# Paired mutations in a nanobody against a Staphylococcus equorum DUF5776 protein

Target, a DUF5776 domain-containing protein (possibly just one domain of it): MTADKAFVTEINLNKIEGYVSHIPKSVEVIKKCKLYETISFNNDPIKTLKPGMTLDIVDLAFTDKLTPRLKTSDGYYLTANEKFVDIIN

Starting binder, a nanobody (VHH): QVQLVESGGGLVQPGGRLRLSCAASGFTSDILMMQWYRQSPGTERELVAAIIIKDGKSDYGDSVKGRFTISRDNAKTTVYLEMNSLKPEDTATYYCSAYAGKTTYWGRGTQVTVSS

Structure prediction before any mutation:
Amino acid sequence: MTADKAFVTEINLNKIEGYVSHIPKSVEVIKKCKLYETISFNNDPIKTLKPGMTLDIVDLAFTDKLTPRLKTSDGYYLTANEKFVDIIN
Amino acid sequence: QVQLVESGGGLVQPGGRLRLSCAASGFTSDILMMQWYRQSPGTERELVAAIIIKDGKSDYGDSVKGRFTISRDNAKTTVYLEMNSLKPEDTATYYCSAYAGKTTYWGRGTQVTVSS
């Protein structure tokens, strides 16, 4: 067996593809989603976010199953799925 | 140039242990997550373990939970897979992957063979 440096050509999709992949300064909501007090989204949302709203981000955090979540400057969480948010730099 | 280099594979008896290493170099974007996958001939590639590089949060495939541990070094450029209580079913090529800058990078694998 030899260790080669080339990429394997058959690719299974990474479970976190399609999510924000670095900590942005802010995001714009592009599809209706919710704002939560907890990373797990396990209680009622505190706010509905409509397209066009912007949020300041301080962290890209991960659930126990490694789902990415955006943490706002106010300490709340929203989806990091790029179907719902765009990065503003 | 981006590189992922696995090492530590080999032949081991059932019940034995091995430690795999994956050294990352040449990345221009921060690595978000590193993972170990494995594949035996004729099967699909199976997720073994994943670790978030910045905070060490990790998760495991059900077949290895409790026996394998993923970890990272202090410099966050190398991840390890500590494999304990090895079984013949663990025989596979083990691949390291890294997710950085919206791209998944793969190493070329290291062979682990568990046999009497």
């Amino acid at each position: 067996m030899t260790a080669d440096k080339a990429f394997v050509t058959e690719i299974n999709l990474n479970k976190i593809e399609g999510y924000v992949s670095h900590i942005p300064k802010s995001v714009e909501v592009i599809k209706k989603c919710k704002l939560y007090e907890t990373i797990s989204f396990n209680n009622d949302p505190i706010k509905t976010l409509k397209p066009g709203m912007t949020l300041d981000i301080v962290d890209l955090a991960f659930t126990d199953k490694l789902t990415p979540r955006l943490k706002t400057s106010d300490g709340y969480y929203l989806t990091a799925n790029e179907k719902f948010v765009d990065i503003i730099n | 140039q981006v590189q992922l280099v696995e090492s530590g594979g080999g032949l081991v008896q059932p019940g034995g242990r091995l430690r795999l290493s994956c050294a990352a170099s040449g990345f221009t974007s921060d690595i978000l997550m590193m993972q170990w996958y494995r594949q035996s001939p004729g099967t699909e590639r199976e997720l073994v373990a994943a670790i978030i590089i910045k905070d060490g949060k990790s998760d495991y495939g059900d077949s290895v939970k409790g026996r394998f541990t993923i970890s990272r070094d202090n410099a966050k450029t190398t991840v390890y897979l500590e494999m304990n209580s090895l079984k013949p079913e663990d025989t596979a090529t083990y691949y390291c992957s890294a997710y950085a800058g919206k791209t998944t990078y793969w190493g070329r694998g290291t062979q682990v063979t568990v046999s009497s």

The site combined a target loop spanning N14 to S21, a hydrophobic patch formed by target L60, F62 and L66, and charged target residues including D59, D64, K65 and E82. The binder's CDR3 lay along the loop, while CDR1 and CDR2 met the patch.

All structures and effects here came from computational prediction, and none was confirmed by experiment. Numbering is sequential along each chain, with no antibody scheme applied. Below, residues belong to the binder unless labelled as the target's. Each mutant was built on the baseline, the best design up to that point.

## 1. S58A and G101N

S58 in CDR2 grazed target D64 and L66, and G101 in CDR3 had no consistent partner. In this mutant, the predicted interaction was strengthened, and it became the baseline.

A58 stayed peripheral, while N101 made a backbone hydrogen bond to target S21. The binder resettled: L32 traded target I16 for L60, M33 reached target L66, and K57 paired with target D64. Replacing a flexible glycine may have steadied CDR3, though neither mutation was tested alone.

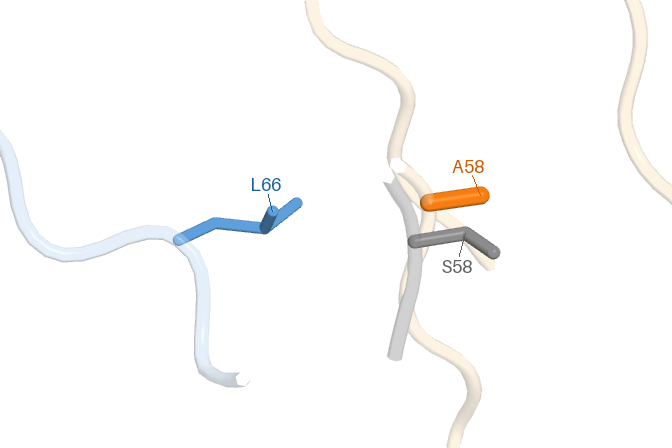
S58A beside target L66, with the old side chain gray, the new one orange and target residues blue, as in all close-ups. In every panel, a dashed line is a polar contact in that particular model; a bond that most other predictions lack is treated as absent in the text.

## 2. K54M and T104N

K54 in CDR2 formed a salt bridge with target D59 and a hydrogen bond to the target L60 backbone. T104 in CDR3 hydrogen-bonded to target E17. Per the model, the pair probably lowered affinity.

N104 bonded to both target N14 and E17, but M54 found no lasting partner and the binder moved. Losing the lysine's charge and hydrogen bond plausibly outweighed the new contact.

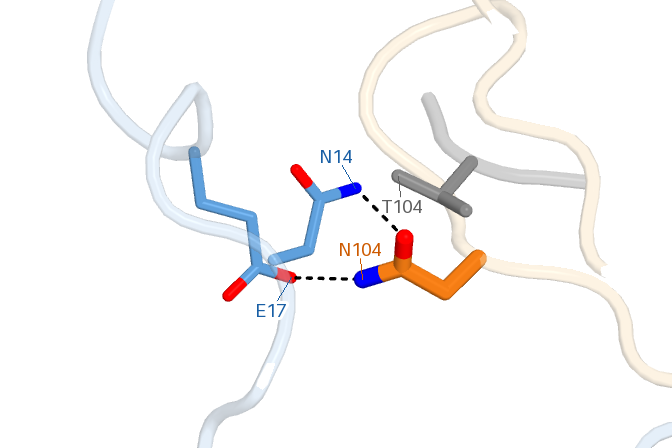
T104N with target N14 and E17.

## 3. A58I and Y99T

A58 sat at the interface edge. Y99 in CDR3 lay against target I16, E17 and S21 and hydrogen-bonded to the target Y19 backbone. The mutant was predicted to be a much weaker binder than the baseline.

I58 remained marginal, and T99 kept only target I16. The binder shifted toward target K15, and T104 lost target E17. Threonine was probably too short to span the loop.

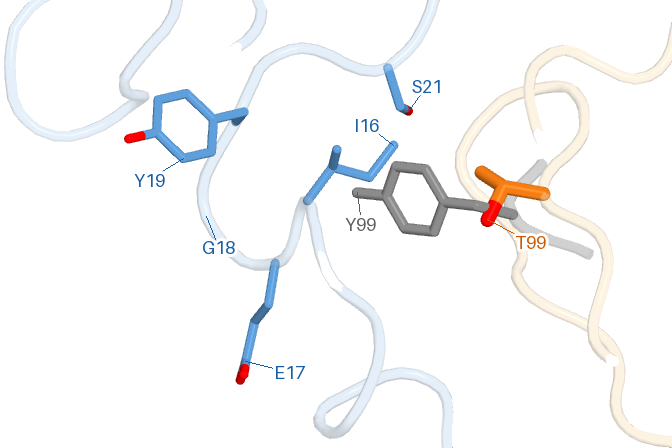
Y99T with target I16, E17, G18, Y19 and S21.

## 4. I51V and Y99F

I51 in CDR2 brushed target L66, while Y99 lay along the target loop. The computed result was a setback.

V51 had no regular contact, and F99 retained only target I16 as the binder moved. Phenylalanine lacks just tyrosine's hydroxyl, which suggested that this group helped seat the ring, although I51V may have contributed.

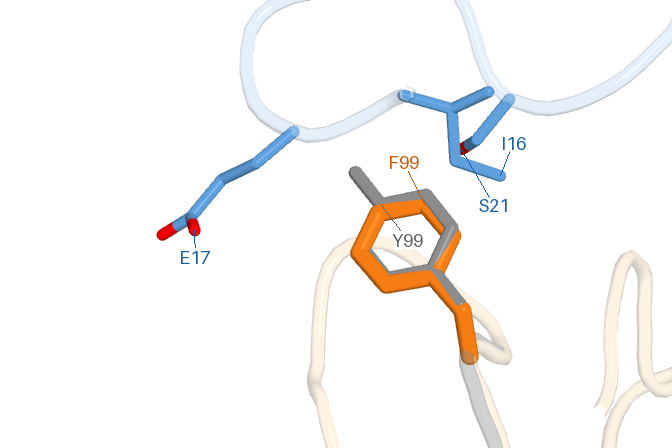
Y99F with target I16, E17 and S21, the old binder overlaid on the new pose.

## 5. Y99T and K102N

Y99 spanned the target loop. K102, also in CDR3, made a backbone hydrogen bond to target S21 and a salt bridge with target E82. With both replaced, the modelled grip loosened greatly.

T99 again held only target I16. N102 kept the backbone bond, which needs no particular side chain, but lost target E82. Removing two CDR3 anchors likely explained the drop.

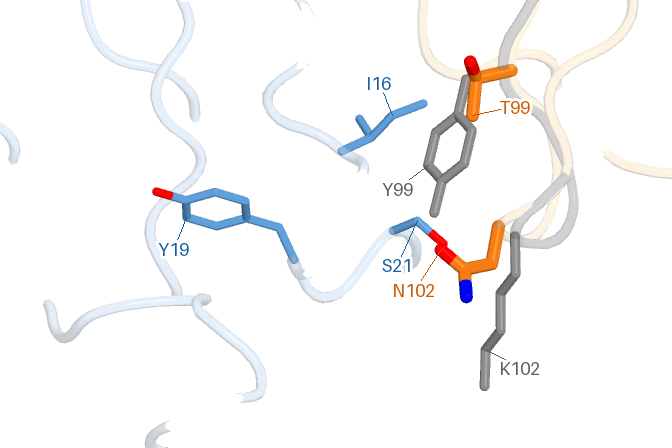
Y99T and K102N with target I16, Y19 and S21, the old binder overlaid on the new pose.

## 6. D59E and T104Q

D59 in CDR2 formed a salt bridge with target K65 and rested against target L66, while T104 bonded to target E17. Carrying these mutations, the binder was severely impaired in predicted binding.

E59 kept both partners, but Q104 lost target E17 and only skimmed target N14. The longer side chains may have displaced the binder, since L32 and K57 also lost contacts.

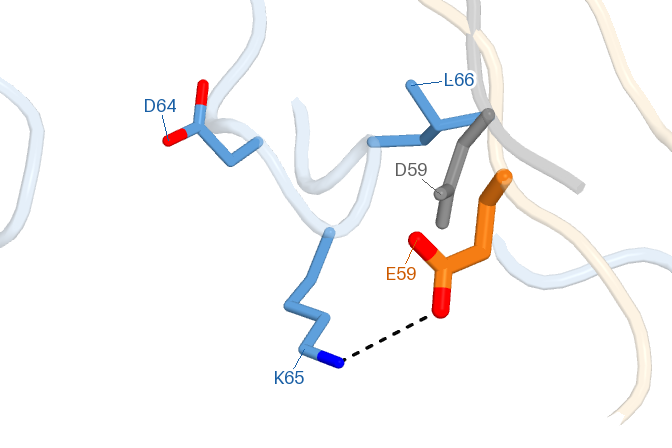
D59E with target D64, K65 and L66.

## 7. D59H and T104H

The same two residues, partners of target K65 and E17 respectively, became histidines. The predicted interaction was greatly weakened.

The mutant could not be placed reliably, so its contacts were unknown. Histidine lacks the negative charge that complemented target K65, which was one possible cause.

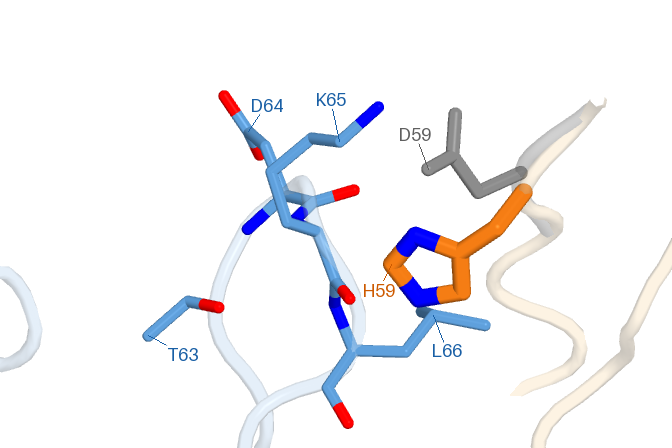
D59H with target T63, D64, K65 and L66, the mutant overlaid on the baseline pose.

## 8. A58P and Y99H

A58 lightly contacted target D64 and L66, and Y99 bonded to the target Y19 backbone. According to the model, these mutations probably reduced affinity.

P58 stayed marginal, and H99 touched only target I16. The binder moved, bringing W106 against target F7 and T9. A smaller polar ring apparently could not reproduce tyrosine's reach.

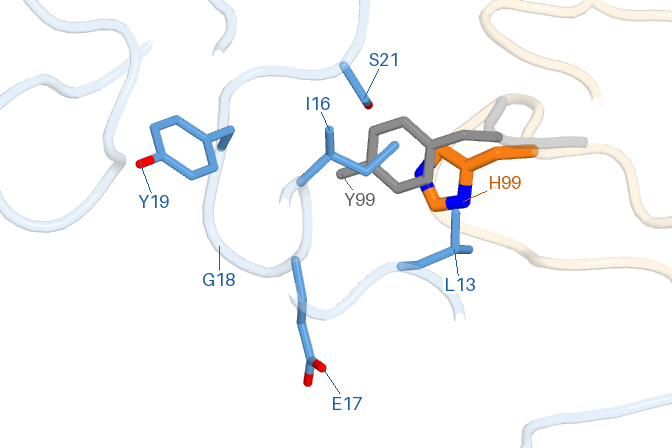
Y99H with target L13, I16, E17, G18, Y19 and S21.

## 9. L32S and T104L

L32 in CDR1 nestled against target S21, L60 and F62, and T104 bonded to target E17. This mutant was computed to bind far more weakly than the baseline.

No dependable binding mode emerged. Serine offers little to a hydrophobic patch, and leucine's side chain cannot hydrogen-bond, so either mutation could have been responsible.

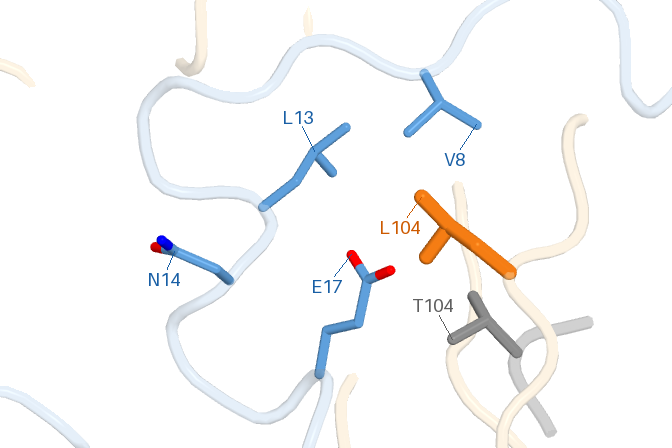
T104L with target V8, L13, N14 and E17.

## 10. K57L and K102R

K57 in CDR2 bonded to the target F62 backbone, paired with target D64 and lay against target L66. K102 engaged target S21 and E82. The prediction was an improvement, and this mutant became the baseline.

L57 gave up the polar contacts and packed against target F62 and L66, while R102 kept all of the lysine's contacts. Leucine may have suited the hydrophobic patch better, or arginine's broad charged group may have suited target E82. Their effects could not be separated.

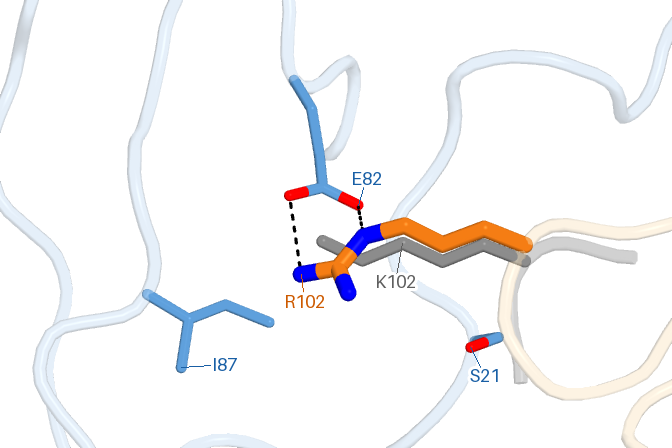
K102R with target S21, E82 and I87.

## 11. Y99R and A100Y

Y99 now bonded to the backbones of target I16 and Y19, and its neighbor A100 grazed target S21. The two mutations sharply loosened the predicted grip.

The complex was too uncertain to interpret. Losing the tyrosine at 99, adding bulk at 100, or both might have disrupted the fit along the loop.

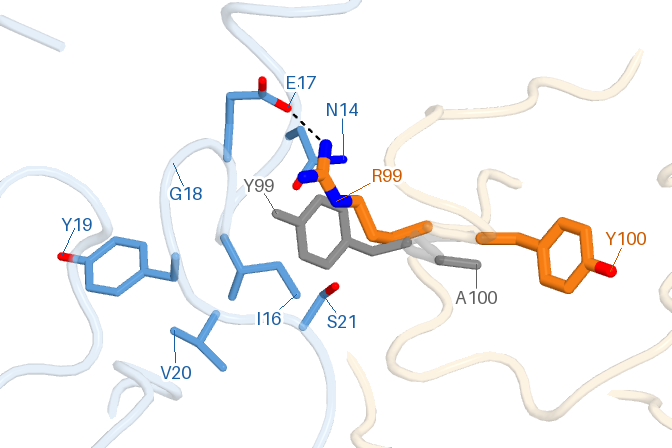
Y99R and A100Y with target N14 and I16 through S21.

## 12. R102Y and T104M

R102 formed a salt bridge with target E82, and T104 bonded to target E17. Relative to the baseline, computed binding was heavily impaired.

Y102 spread across target Y19 through H22, bonded to target H22 and still touched target E82, but without the salt bridge. M104 touched target E17 without a hydrogen bond. The broader contact apparently could not replace the polar pairings with these glutamates.

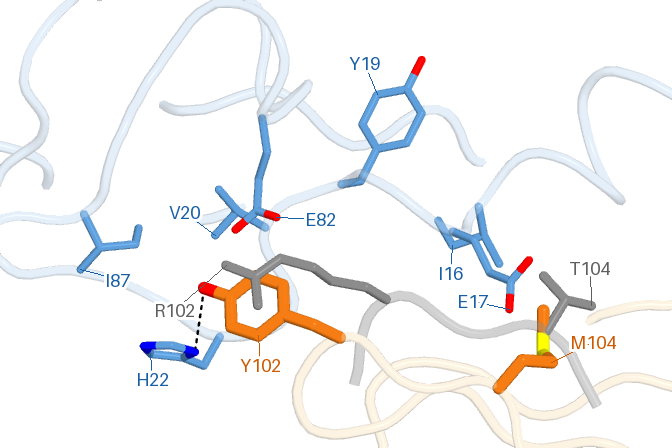
R102Y and T104M with target I16, E17, Y19, V20, H22, E82 and I87.

## 13. M33L and T104H

M33 in CDR1 bridged target I16 and L66, while T104 held target E17. In this mutant, the modelled interaction was weakened.

H104 preserved the hydrogen bond, but L33 reached only target I16, and Y99 lost target Y19 and S21 as the binder shifted. Methionine's length may have been needed to link loop and patch, or histidine's bulk may have nudged CDR3.

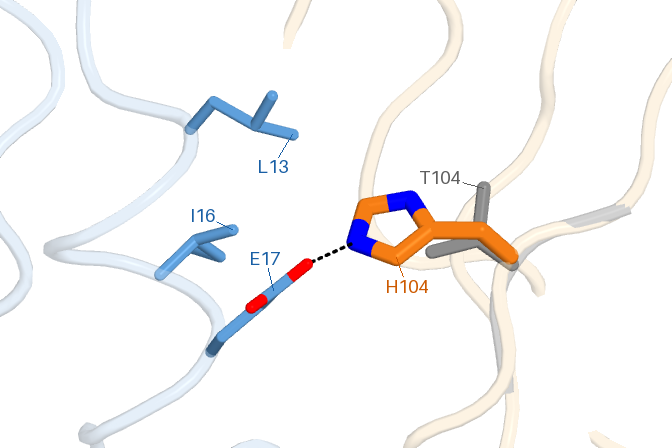
T104H with target L13, I16 and E17, the old binder overlaid on the new pose.

## 14. L32F and L57Y

Both leucines touched target F62, with L32 also meeting target S21 and L60, and L57 meeting target L66. Per the model, affinity probably fell steeply.

No trustworthy arrangement was found. Two aromatic rings may have overcrowded the patch.

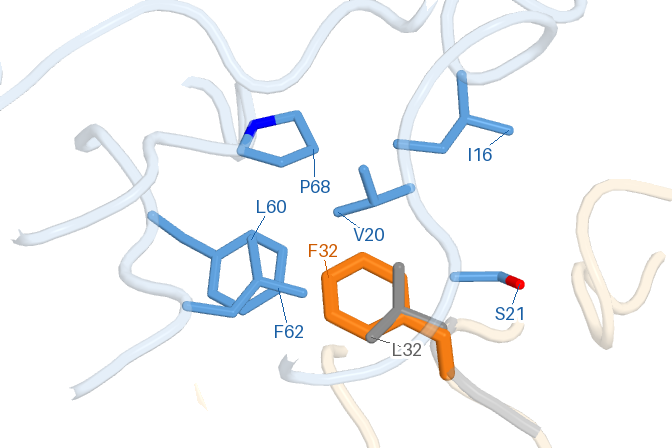
L32F with target I16, V20, S21, L60, F62 and P68, the mutant overlaid on the baseline pose.

## 15. A58N and Y99L

A58 skimmed target L66, and Y99 made its backbone bonds to the target loop. The mutant was a weaker predicted binder than the baseline.

N58 stayed peripheral, and L99 kept only target I16. The binder slid toward target N14 and K15, and its M33, L57 and D59 lost contacts around target K65 and L66. Hydrophobicity alone seemed insufficient at 99.

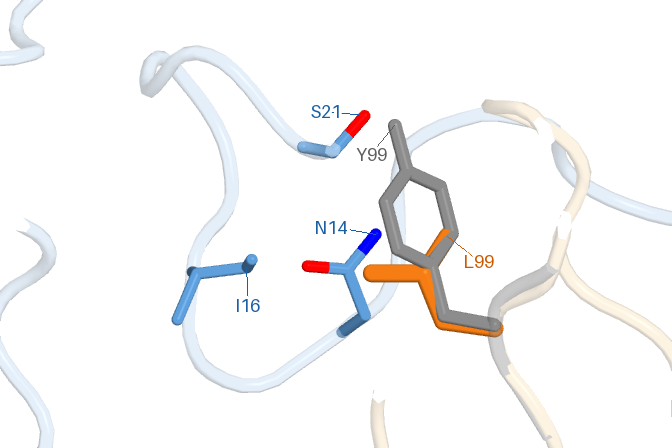
Y99L with target N14, I16 and S21, the old binder overlaid on the new pose.

## 16. A58P and T104K

A58 lay just within reach of target L66, and T104 bonded to target E17. The computed outcome was a major setback.

K104 touched target E17 but formed neither a hydrogen bond nor a salt bridge, despite the opposite charge. P58 remained marginal, yet L57 lost target L66, so proline may have distorted CDR2.

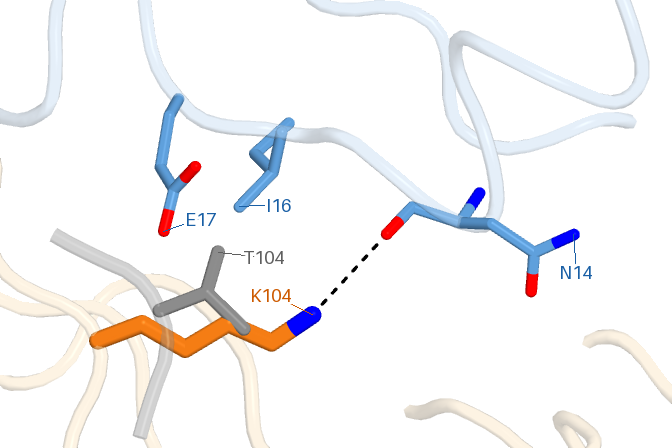
T104K with target N14, I16 and E17.

## 17. I52L and R102E

I52 in CDR2 rested against target F62 and L66, and R102 paired with target E82. With these mutations, the predicted grip became far looser.

The model gave no convincing placement. Glutamate at 102 would be expected to repel target E82, though the altered branching at 52 could also have mattered.

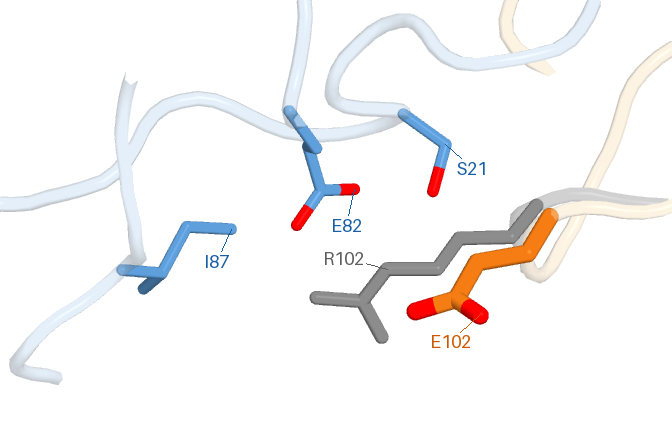
R102E with target S21, E82 and I87, the mutant overlaid on the baseline pose.

## 18. L32F and L57F

The two leucines flanking target F62 both became phenylalanine. Predicted binding was strongly impaired against the baseline.

The binder's position was again unresolved. The resemblance to mutant 14 pointed to bulk rather than the tyrosine hydroxyl, although the shared L32F might have explained both results.

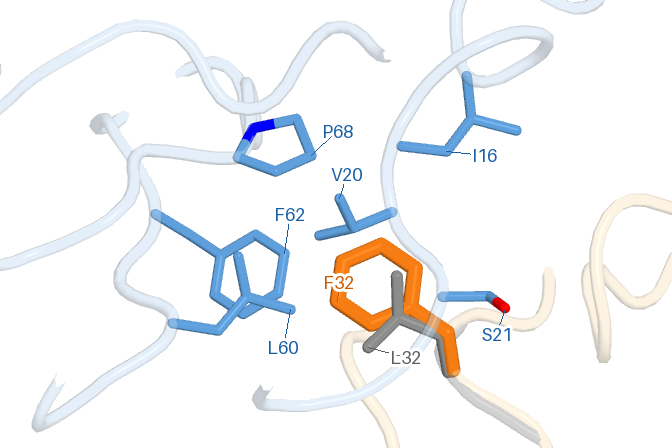
L32F with target I16, V20, S21, L60, F62 and P68, the mutant overlaid on the baseline pose.

## The final design and what the target favored

The best design was mutant 10, carrying K57L, S58A, G101N and K102R. It was predicted to bind better than the start, with moderate confidence in its interface.

Final sequence: QVQLVESGGGLVQPGGRLRLSCAASGFTSDILMMQWYRQSPGTERELVAAIIIKDGLADYGDSVKGRFTISRDNAKTTVYLEMNSLKPEDTATYYCSAYANRTTYWGRGTQVTVSS

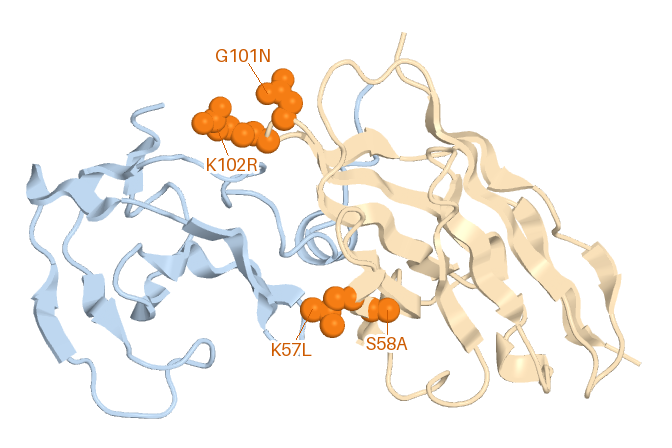
The whole final complex, with the target pale blue, the binder pale orange and side chains that differ from the start as orange spheres.

Because mutations came in pairs, preferences at single positions remained inferences. Around target L60, F62 and L66, the predictions favored nonaromatic hydrophobic side chains: L32, M33, I52 and L57. Along the target loop, they favored Y99, whose ring and hydroxyl no tested substitute matched, along with backbone bonds from N101 and R102 to target S21. They also favored a small hydrogen-bonding threonine at 104, facing target E17. Complementary charges completed the interface, with binder K54 opposite target D59, binder D59 opposite target K65, and binder R102 opposite target E82.

The predictions argued against removing or reversing those charges, replacing Y99, enlarging T104, or putting aromatic rings at both 32 and 57. Extra contacts elsewhere did not appear to compensate for losing these anchors.